The target is the flagellar FliJ protein from Lactobacillus.

Target sequence: MKEEKQDELKRKIKLKQEELEDEYYAKRKEFSEKLDLFSQTNHDLSQMYNELNFNAHQALKEMQSEPEYFTSAEQINQQLQSMNYEVYQTKRRKLLNEWEEYEEDYRKQKRNLEDDLDSIRRMKDGY

Starting minibinder sequence: MNNLIDEIEKLIDESDSPKILKIAIEWLEAGIRFIDAFIEDDPDSKKAKKRIKELIKKAKKKL

In silico complex, binder last:
């Protein structure tokens, strides 16, 4: 009866360990996919800004535009690219920090479940 | 962001060229894509998008 109750507790803890590991790998996959999406979005927008800059210069050249329009177009494109990069880096850092916080919490939960299991083993062995 | 929008608005106001107006529209549309991709939907970002959309309408009207 006492051994059967201890075996039931062990089974519950091992089930929780399995659920925790399943959650960890699902979250790791979500994080990796989100990080990849940020990187791809930044790459796509960077390519778009380069194409817009090229198109702007071609149009201004064909119009034989004054130097003021070329300077304005260059400044606008540089501001777009700078804003994009700075926000992308900020968002990327925030995502990495959120993952680090989750991973720390995961490690704590993992240790707590291992300690619970060791506690039951000590009770069974007469500790 | 407002400084960038101000510069594009100045370009739209100063030019009647269809090529320059189309470039300005492309930059404004890129701004919306940037906000949608990276900026949280808050009152400042909603205000910026609204202003960008109004400028797109203004540039298209001049075309």
């Amino acid at each position: 009866m006492k051994e059967e109750k201890q075996d039931e507790l062990k089974r519950k803890i091992k089930l929780k360990q399995e659920e925790l590991e399943d959650e960890y790998y699902a979250k790791r996959k979500e994080f990796s996919e989100k990080l990849d999406l940020f990187s791809q979005t930044n790459h796509d927008l960077s390519q778009m800004y380069n194409e817009l800059n090229f198109n702007a210069h071609q149009a201004l050249k064909e119009m034989q535009s004054e130097p003021e329009y070329f300077t304005s177009a260059e400044q606008i494109n540089q501001q777009l690219q700078s804003m994009n990069y700075e926000v992308y880096q900020t968002k990327r850092r925030k995502l990495l920090n959120e993952w680090e916080e989750y991973e720390e919490d995961y490690r704590k939960q993992k240790r707590n479940l291992e300690d619970d299991l060791d506690s039951i083993r000590r009770m069974k062995d007469g500790y | 962001m407002n400084n960038l929008i101000d510069e594009i608005e100045k370009l739209i106001d100063e030019s009647d060229s269809p090529k320059i107006l189309k470039i300005a529209i492309e930059w404004l549309e890129a701004g919306i894509r940037f906000i949608d991709a990276f900026i949280e939907d808050d009152p400042d970002s909603k205000k910026a998008k609204k202003r960008i959309k109004e400028l797109i309408k203004k540039a298209k009207k001049k075309l």

Nothing here is measured: every structure and every effect on binding is a computed prediction.

## Mutant 1

E7M+I20L+A37F changes the binder's first two helices. Glu7 rests against the target's Ile76, Ile20 meets its Met63 and Tyr69, and Ala37 grazes its Thr41. Is predicted binding preserved, improved, or reduced?

Result: Preserved, and the starting design stays. Met7 adds the target's Gln75, Leu20 shifts to its Leu60, and Phe37 lies against its Thr41. The rearranged contacts bring no net benefit.

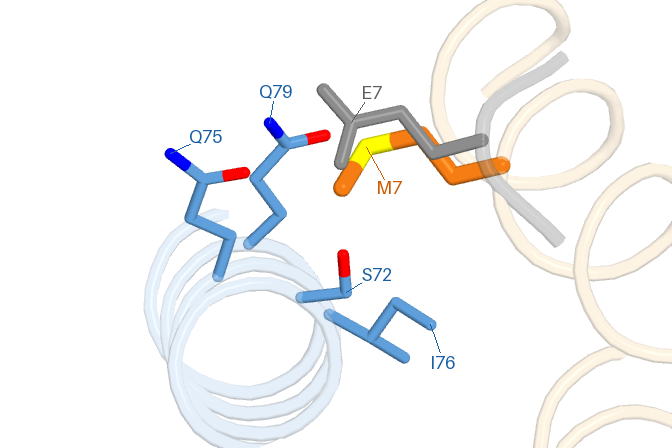
E7M beside the target's Ser72, Gln75, Ile76 and Gln79, with the old side chain gray, the new one orange and target residues blue. Here and below, any dashes link polar atoms that lie close in one sampled model; some don't hold up in repeat predictions, and the text doesn't count them.

## Mutant 2

I8T puts a smaller, polar residue in helix 1, where the binder's Ile8 leans on the target's Ile76. Is this mutant predicted to bind worse than the best design so far?

Result: No, they are comparable, and Ile8 stays. Thr8 only brushes the target's Ile76, which suggests that this hydrophobic contact contributes little.

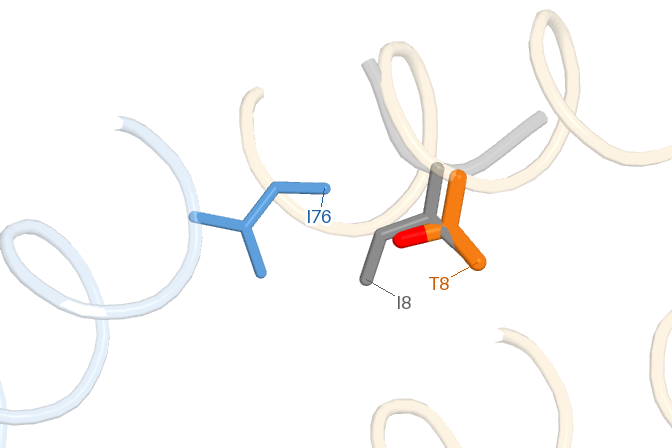
I8T next to the target's Ile76.

## Mutant 3

E26P falls within helix 2, where the binder's Glu26 lies against the target's Leu52. Should it be considered a gain-of-binding mutant in the prediction?

Result: No, it loses predicted binding and is dropped. No reliable complex emerges. Proline lacks the backbone NH needed for helical hydrogen bonding, so it probably distorts the helix that carries much of the interface.

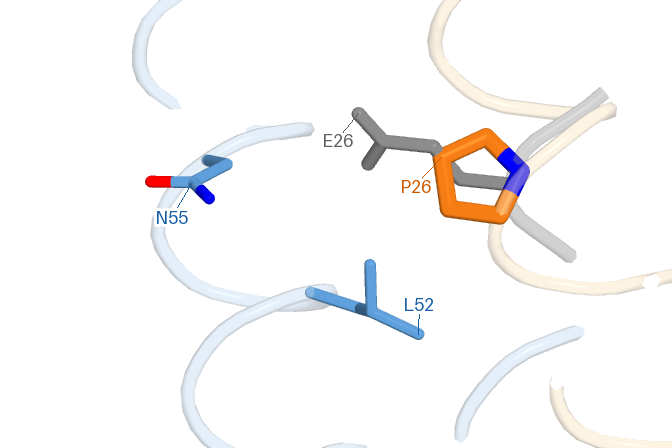
E26P with the target's Leu52 and Asn55.

## Mutant 4

L4Y+W27I+F34H changes three hydrophobic binder residues. Leu4 touches the target's Ile76, Gln79 and Leu80; Trp27 its Leu52, Ala73, Ile76 and Leu80; and Phe34 its Met83, Asn84 and Val87. Does this undermine what the best design so far is predicted to do well?

Result: Yes, it undermines it, leaving the placement uncertain, and is discarded. Isoleucine may underfill the tryptophan's space, and histidine may be too polar for the phenylalanine's, but the three effects cannot be separated.

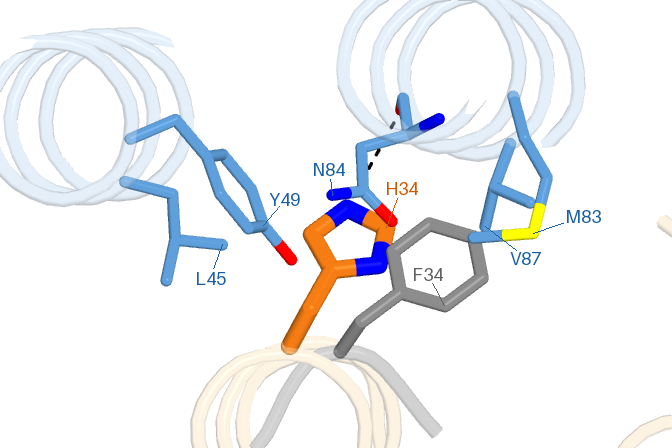
F34H among the target's Leu45, Tyr49, Met83, Asn84 and Val87.

## Mutant 5

In E14I+I23E+F34Y, the binder gives up Glu14, which skims the target's Tyr69; Ile23, which meets its Ala56; and Phe34, which covers its Met83, Asn84 and Val87. Is predicted binding enhanced?

Result: No, it is diminished, with no dependable binding arrangement, and the changes are rejected. A charge at binder position 23 or a hydroxyl at 34 could be costly against largely nonpolar surface, though neither is tested alone.

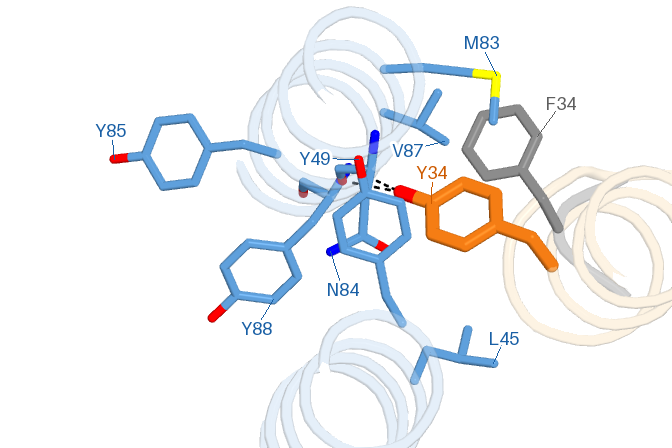
F34Y with the target's Leu45, Tyr49, Met83, Asn84, Tyr85, Val87 and Tyr88.

## Mutant 6

E14D shortens the binder's Glu14, a helix 1 residue in marginal contact with the target's Tyr69. Does the model show binding preserved, improved, or reduced?

Result: Preserved, so the starting design remains. Asp14 keeps both the charge and the faint contact, and side-chain length seems to matter little at this edge.

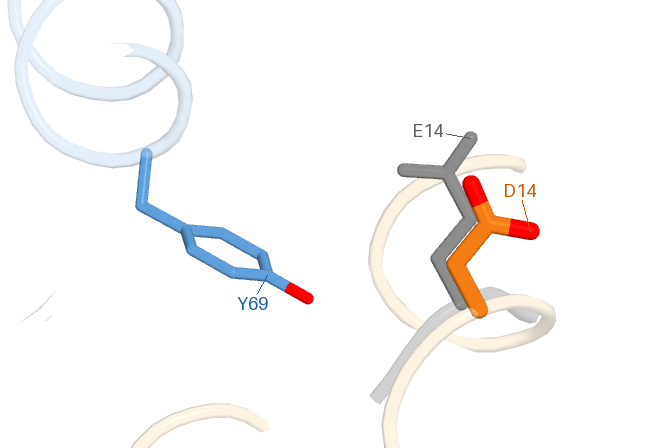
E14D near the target's Tyr69.

## Mutant 7

I8E+K19E+E40Q alters the binder's charges. Ile8 touches the target's Ile76, while Lys19 lies along its Ala59 and Met63 and forms a salt bridge with its Glu62. The loop residue Glu40 just reaches the target's Lys91. Is predicted binding worse than for the best design so far?

Result: Yes, worse, and the mutant is set aside without a trustworthy pose. Glu19 would plausibly repel the target's Glu62, and Glu8 would bring a charge to its hydrophobic Ile76. Either or both could be responsible.

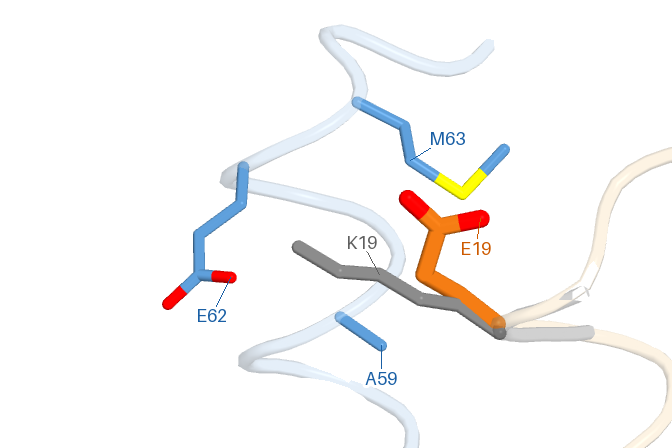
K19E, laid onto the earlier design's pose, with the target's Ala59, Glu62 and Met63.

## Mutant 8

E40K reverses the charge of the binder's Glu40, at the fringe of the target's Lys91. Does it count as a predicted gain-of-binding mutant?

Result: No, the predicted effect is neutral, and Glu40 stays. Lys40 has no lasting contact with the target, so the original charge pairing appears unimportant.

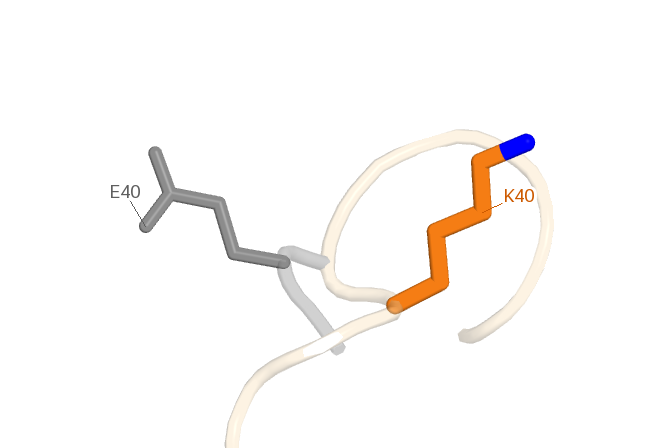
E40K, with the old binder laid onto the new pose and no target residue close enough to draw.

## Mutant 9

E7K reverses another binder charge, at Glu7, which rests on the target's Ile76. Does it undermine the predicted binding of the best design so far?

Result: No, it keeps pace, but is not adopted. Lys7 trades the Ile76 contact for a hydrogen bond to the target's Gln79, apparently an even exchange.

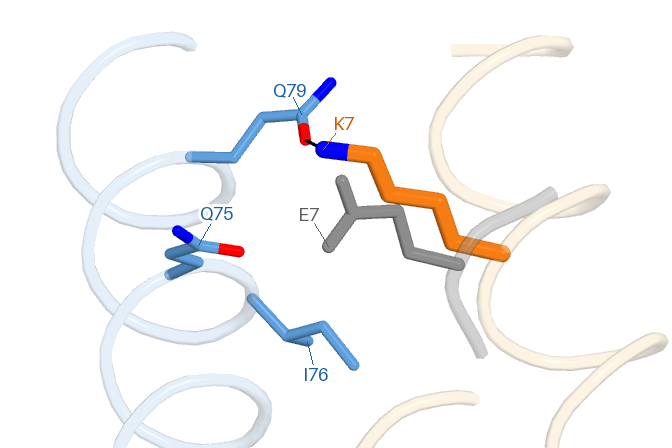
E7K beside the target's Gln75, Ile76 and Gln79.

## Mutant 10

N3E+E7L+E14N lies wholly in the binder's helix 1. Asn3 has no persistent partner, Glu7 meets the target's Ile76, and Glu14 grazes its Tyr69. Does this mutant enhance modelled binding?

Result: Yes, it is enhanced, and all three changes are carried forward. Glu3 hydrogen-bonds to the target's Gln79, Leu7 covers its Gln75 and Ile76, and Asn14 remains peripheral. A new polar link beside a nonpolar contact may secure the helix. Still, Met7 reached the same target residues in mutant 1 without a net gain, and no single change can take the credit.

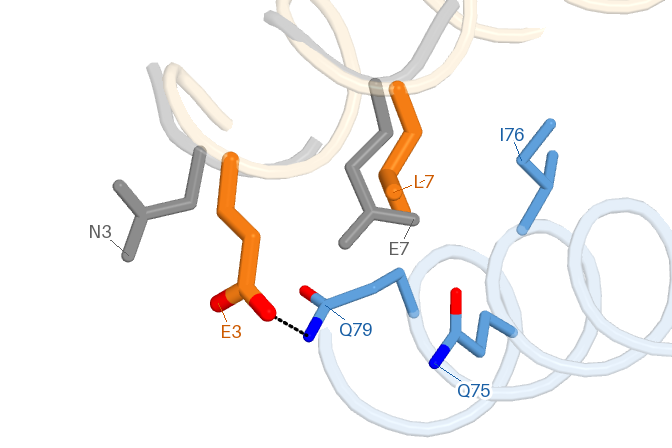
E7L and N3E with the target's Gln75, Ile76 and Gln79.

## Mutant 11

L4Y places an aromatic ring in helix 1, where the binder's Leu4 now touches the target's Ile76, Gln79, Leu80 and Met83. Is predicted binding preserved, improved, or reduced?

Result: Greatly improved, and this becomes the best design so far. Tyr4 touches the same target residues, so new partners do not explain the gain. Its broad ring probably fills this mostly hydrophobic patch better. In hindsight, W27I or F34H is the likelier source of trouble in mutant 4, which also carried L4Y.

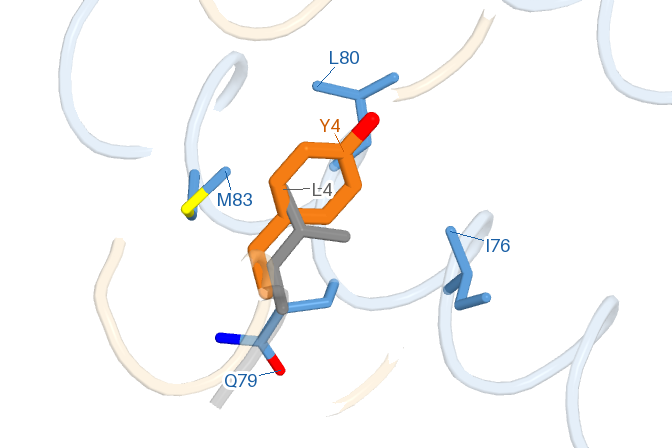
L4Y against the target's Ile76, Gln79, Leu80 and Met83.

## Mutant 12

Y4L+E26Q+W27F removes the binder's Tyr4 from that patch. It also replaces Glu26, next to the target's Leu52, and Trp27, which spans its Leu52, Ala56, Ala73 and Ile76. Is the mutant expected to bind worse than the best design so far?

Result: Yes, far worse, and it is dropped. Leu4, Gln26 and Phe27 all keep the old partners, and Phe27 adds the target's Leu80, so the contacts do not account for the loss. Undoing the favorable tyrosine is the most likely cause.

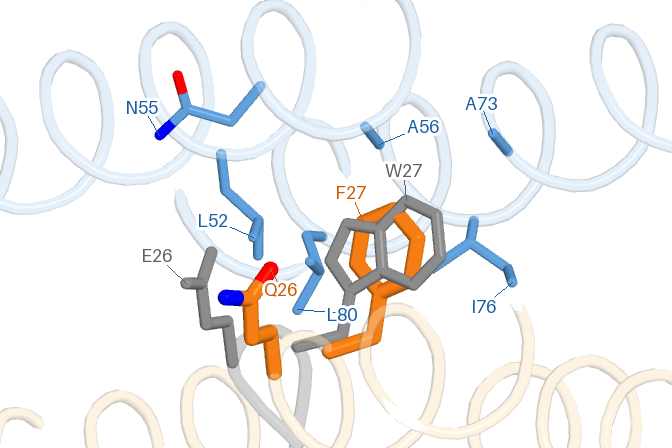
W27F and E26Q with the target's Leu52, Asn55, Ala56, Ala73, Ile76 and Leu80.

## Mutant 13

I52L changes the binder's Ile52, in helix 3, which has no regular contact with the target. Should it be considered a predicted gain in binding?

Result: No, it is neutral in the model and is not kept. The binder's Leu52 also stays off the interface, where such a conservative swap would be expected to do little.

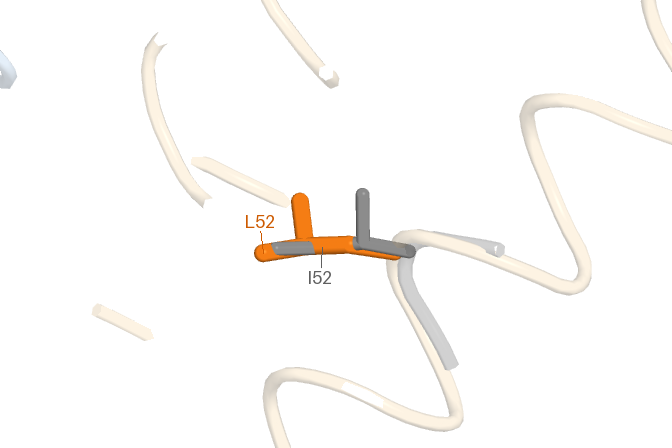
I52L, with no target residue near enough to be shown.

## Mutant 14

Y4L+K19T+R33K again takes the binder's Tyr4 off the target's Ile76, Gln79, Leu80 and Met83. It also replaces Lys19, which pairs with the target's Glu62 and touches its Met63, and Arg33, which lies along its Leu45 and Met48. Does this undermine the current predicted binding?

Result: Yes, it does, and the changes are rejected. Leu4 keeps the same neighbors, Thr19 meets the target's Ala59 and Met63 without a salt bridge, and Lys33 retains only its Met48. Losing the tyrosine could explain the decline, so the cost of breaking the salt bridge is unresolved.

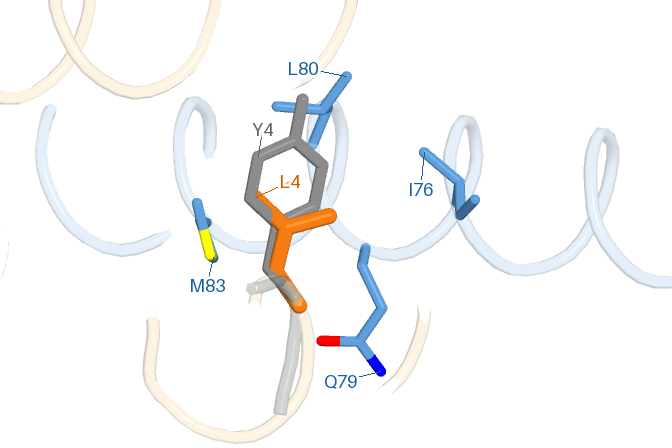
Y4L among the target's Ile76, Gln79, Leu80 and Met83.

## Mutant 15

W27F alone shrinks the binder's ring that faces the target's Leu52, Ala56, Ala73 and Ile76. Is predicted binding enhanced?

Result: No, it is essentially unaltered, and Trp27 stays. Phe27 holds those contacts and adds the target's Asn77. A smaller aromatic seems sufficient, which points to the other changes in mutant 12.

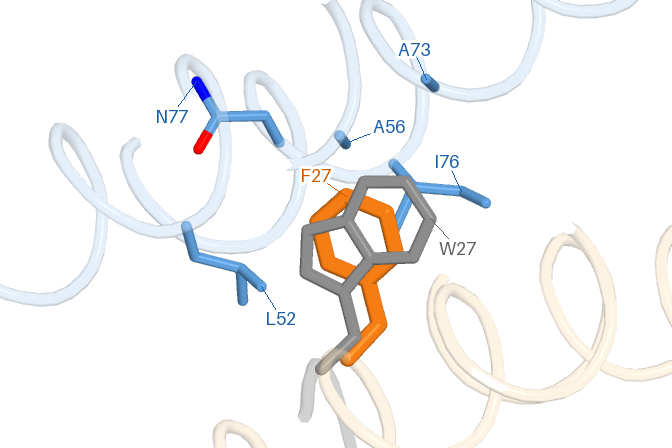
W27F with the target's Leu52, Ala56, Ala73, Ile76 and Asn77.

## Mutant 16

F38W enlarges the binder's Phe38, at the end of helix 2. It nestles among the target's Thr41, Asn42, Leu45, Asn84, Val87 and Tyr88, with a backbone hydrogen bond to its Lys91. Is modelled binding preserved, improved, or reduced?

Result: Preserved, and the change is not adopted. Trp38 also reaches the target's own Phe38, lies against its Lys91 and hydrogen-bonds to its Asn84. The site seems to have room for the larger ring without rewarding it.

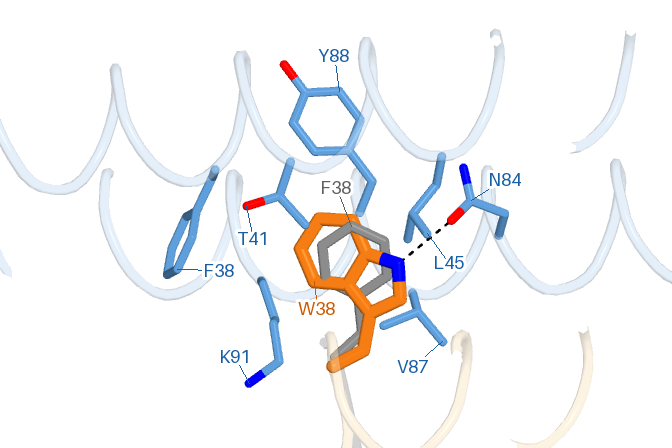
F38W surrounded by the target's Phe38, Thr41, Leu45, Asn84, Val87, Tyr88 and Lys91.

## Mutant 17

Y4L+E26Q+I52L replaces the binder's Tyr4, on the target's Ile76, Gln79, Leu80 and Met83; Glu26, on the target's Leu52; and the noncontacting Ile52. Is it predicted to bind worse than the best design so far?

Result: Yes, much worse, and it is discarded, although the changed positions keep their partners. Since I52L alone is neutral, the lost tyrosine is again the main suspect. E26Q may contribute, as this mutant and mutant 12 share it and both fall further than mutant 14.

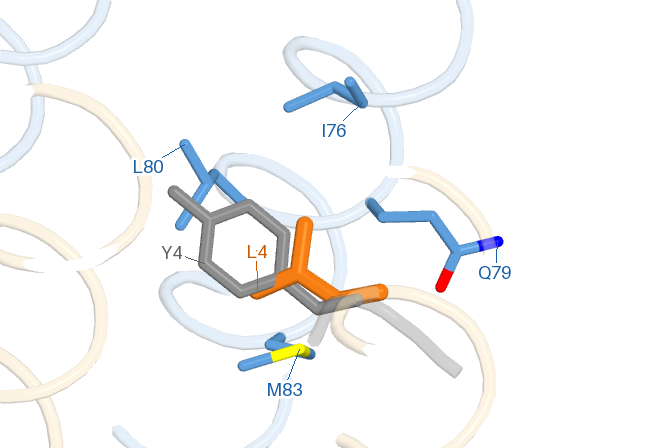
Y4L beside the target's Ile76, Gln79, Leu80 and Met83.

## Mutant 18

S15Y+W27I+F38R changes the binder's loop residue Ser15, which skims the target's Tyr69. It also replaces Trp27, on the target's Leu52, Ala56, Ala73 and Ile76, and Phe38, in the site around its Leu45, Val87 and Tyr88. Is this a predicted gain-of-binding mutant?

Result: No, it suffers a large predicted loss, has no convincing pose and is rejected. Removing both aromatic rings probably costs much hydrophobic contact, and Arg38 would bring a positive charge near the target's Lys91. The individual effects remain unknown.

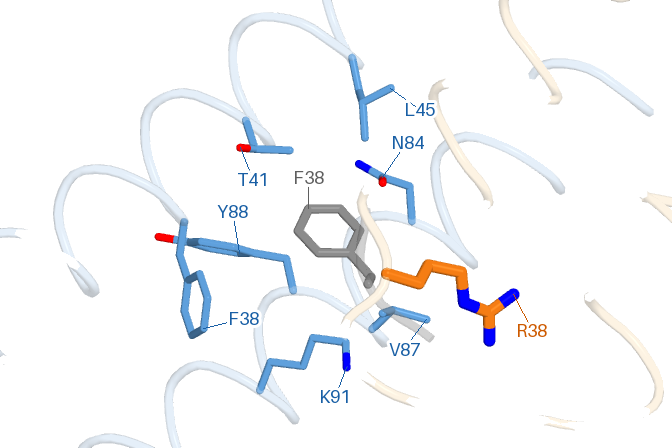
F38R with the target's Phe38, Thr41, Leu45, Asn84, Val87, Tyr88 and Lys91.

## What the predictions favor

The best design overall is mutant 11, carrying N3E+L4Y+E7L+E14N. It has a confidently modelled interface and is predicted to bind far better than the starting design.

Final sequence: MNEYIDLIEKLIDNSDSPKILKIAIEWLEAGIRFIDAFIEDDPDSKKAKKRIKELIKKAKKKL

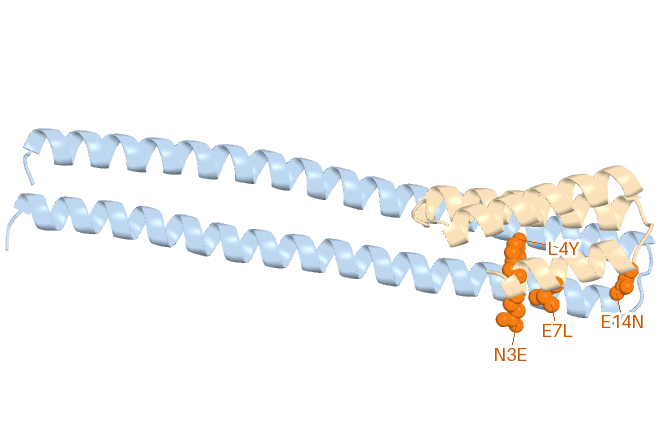
The whole final complex, with the target pale blue, the binder pale orange and side chains that differ from the start as orange spheres.

The predictions most clearly favor tyrosine over leucine at binder position 4, against the target's Ile76, Gln79, Leu80 and Met83. Nearby, Glu3 and Leu7 are favored as part of a group with Asn14.

Along the binder's helix 2, aromatic residues appear to carry the interface. Position 27 accepts tryptophan or phenylalanine against the target's Leu52, Ala56, Ala73 and Ile76, and position 38 accepts either near its Leu45, Val87 and Tyr88. With less direct evidence, the predictions support keeping the binder's Phe34, a nonpolar residue at 23, Glu26, and Lys19 opposite the target's Glu62. Binder positions 8, 14, 40 and 52 tolerate the single changes tried.

Proline within helix 2 is best avoided. Mutants that put charges on the hydrophobic contacts or replace the aromatic rings with isoleucine or polar residues also fare poorly in the predictions, although those changes appear only in combinations.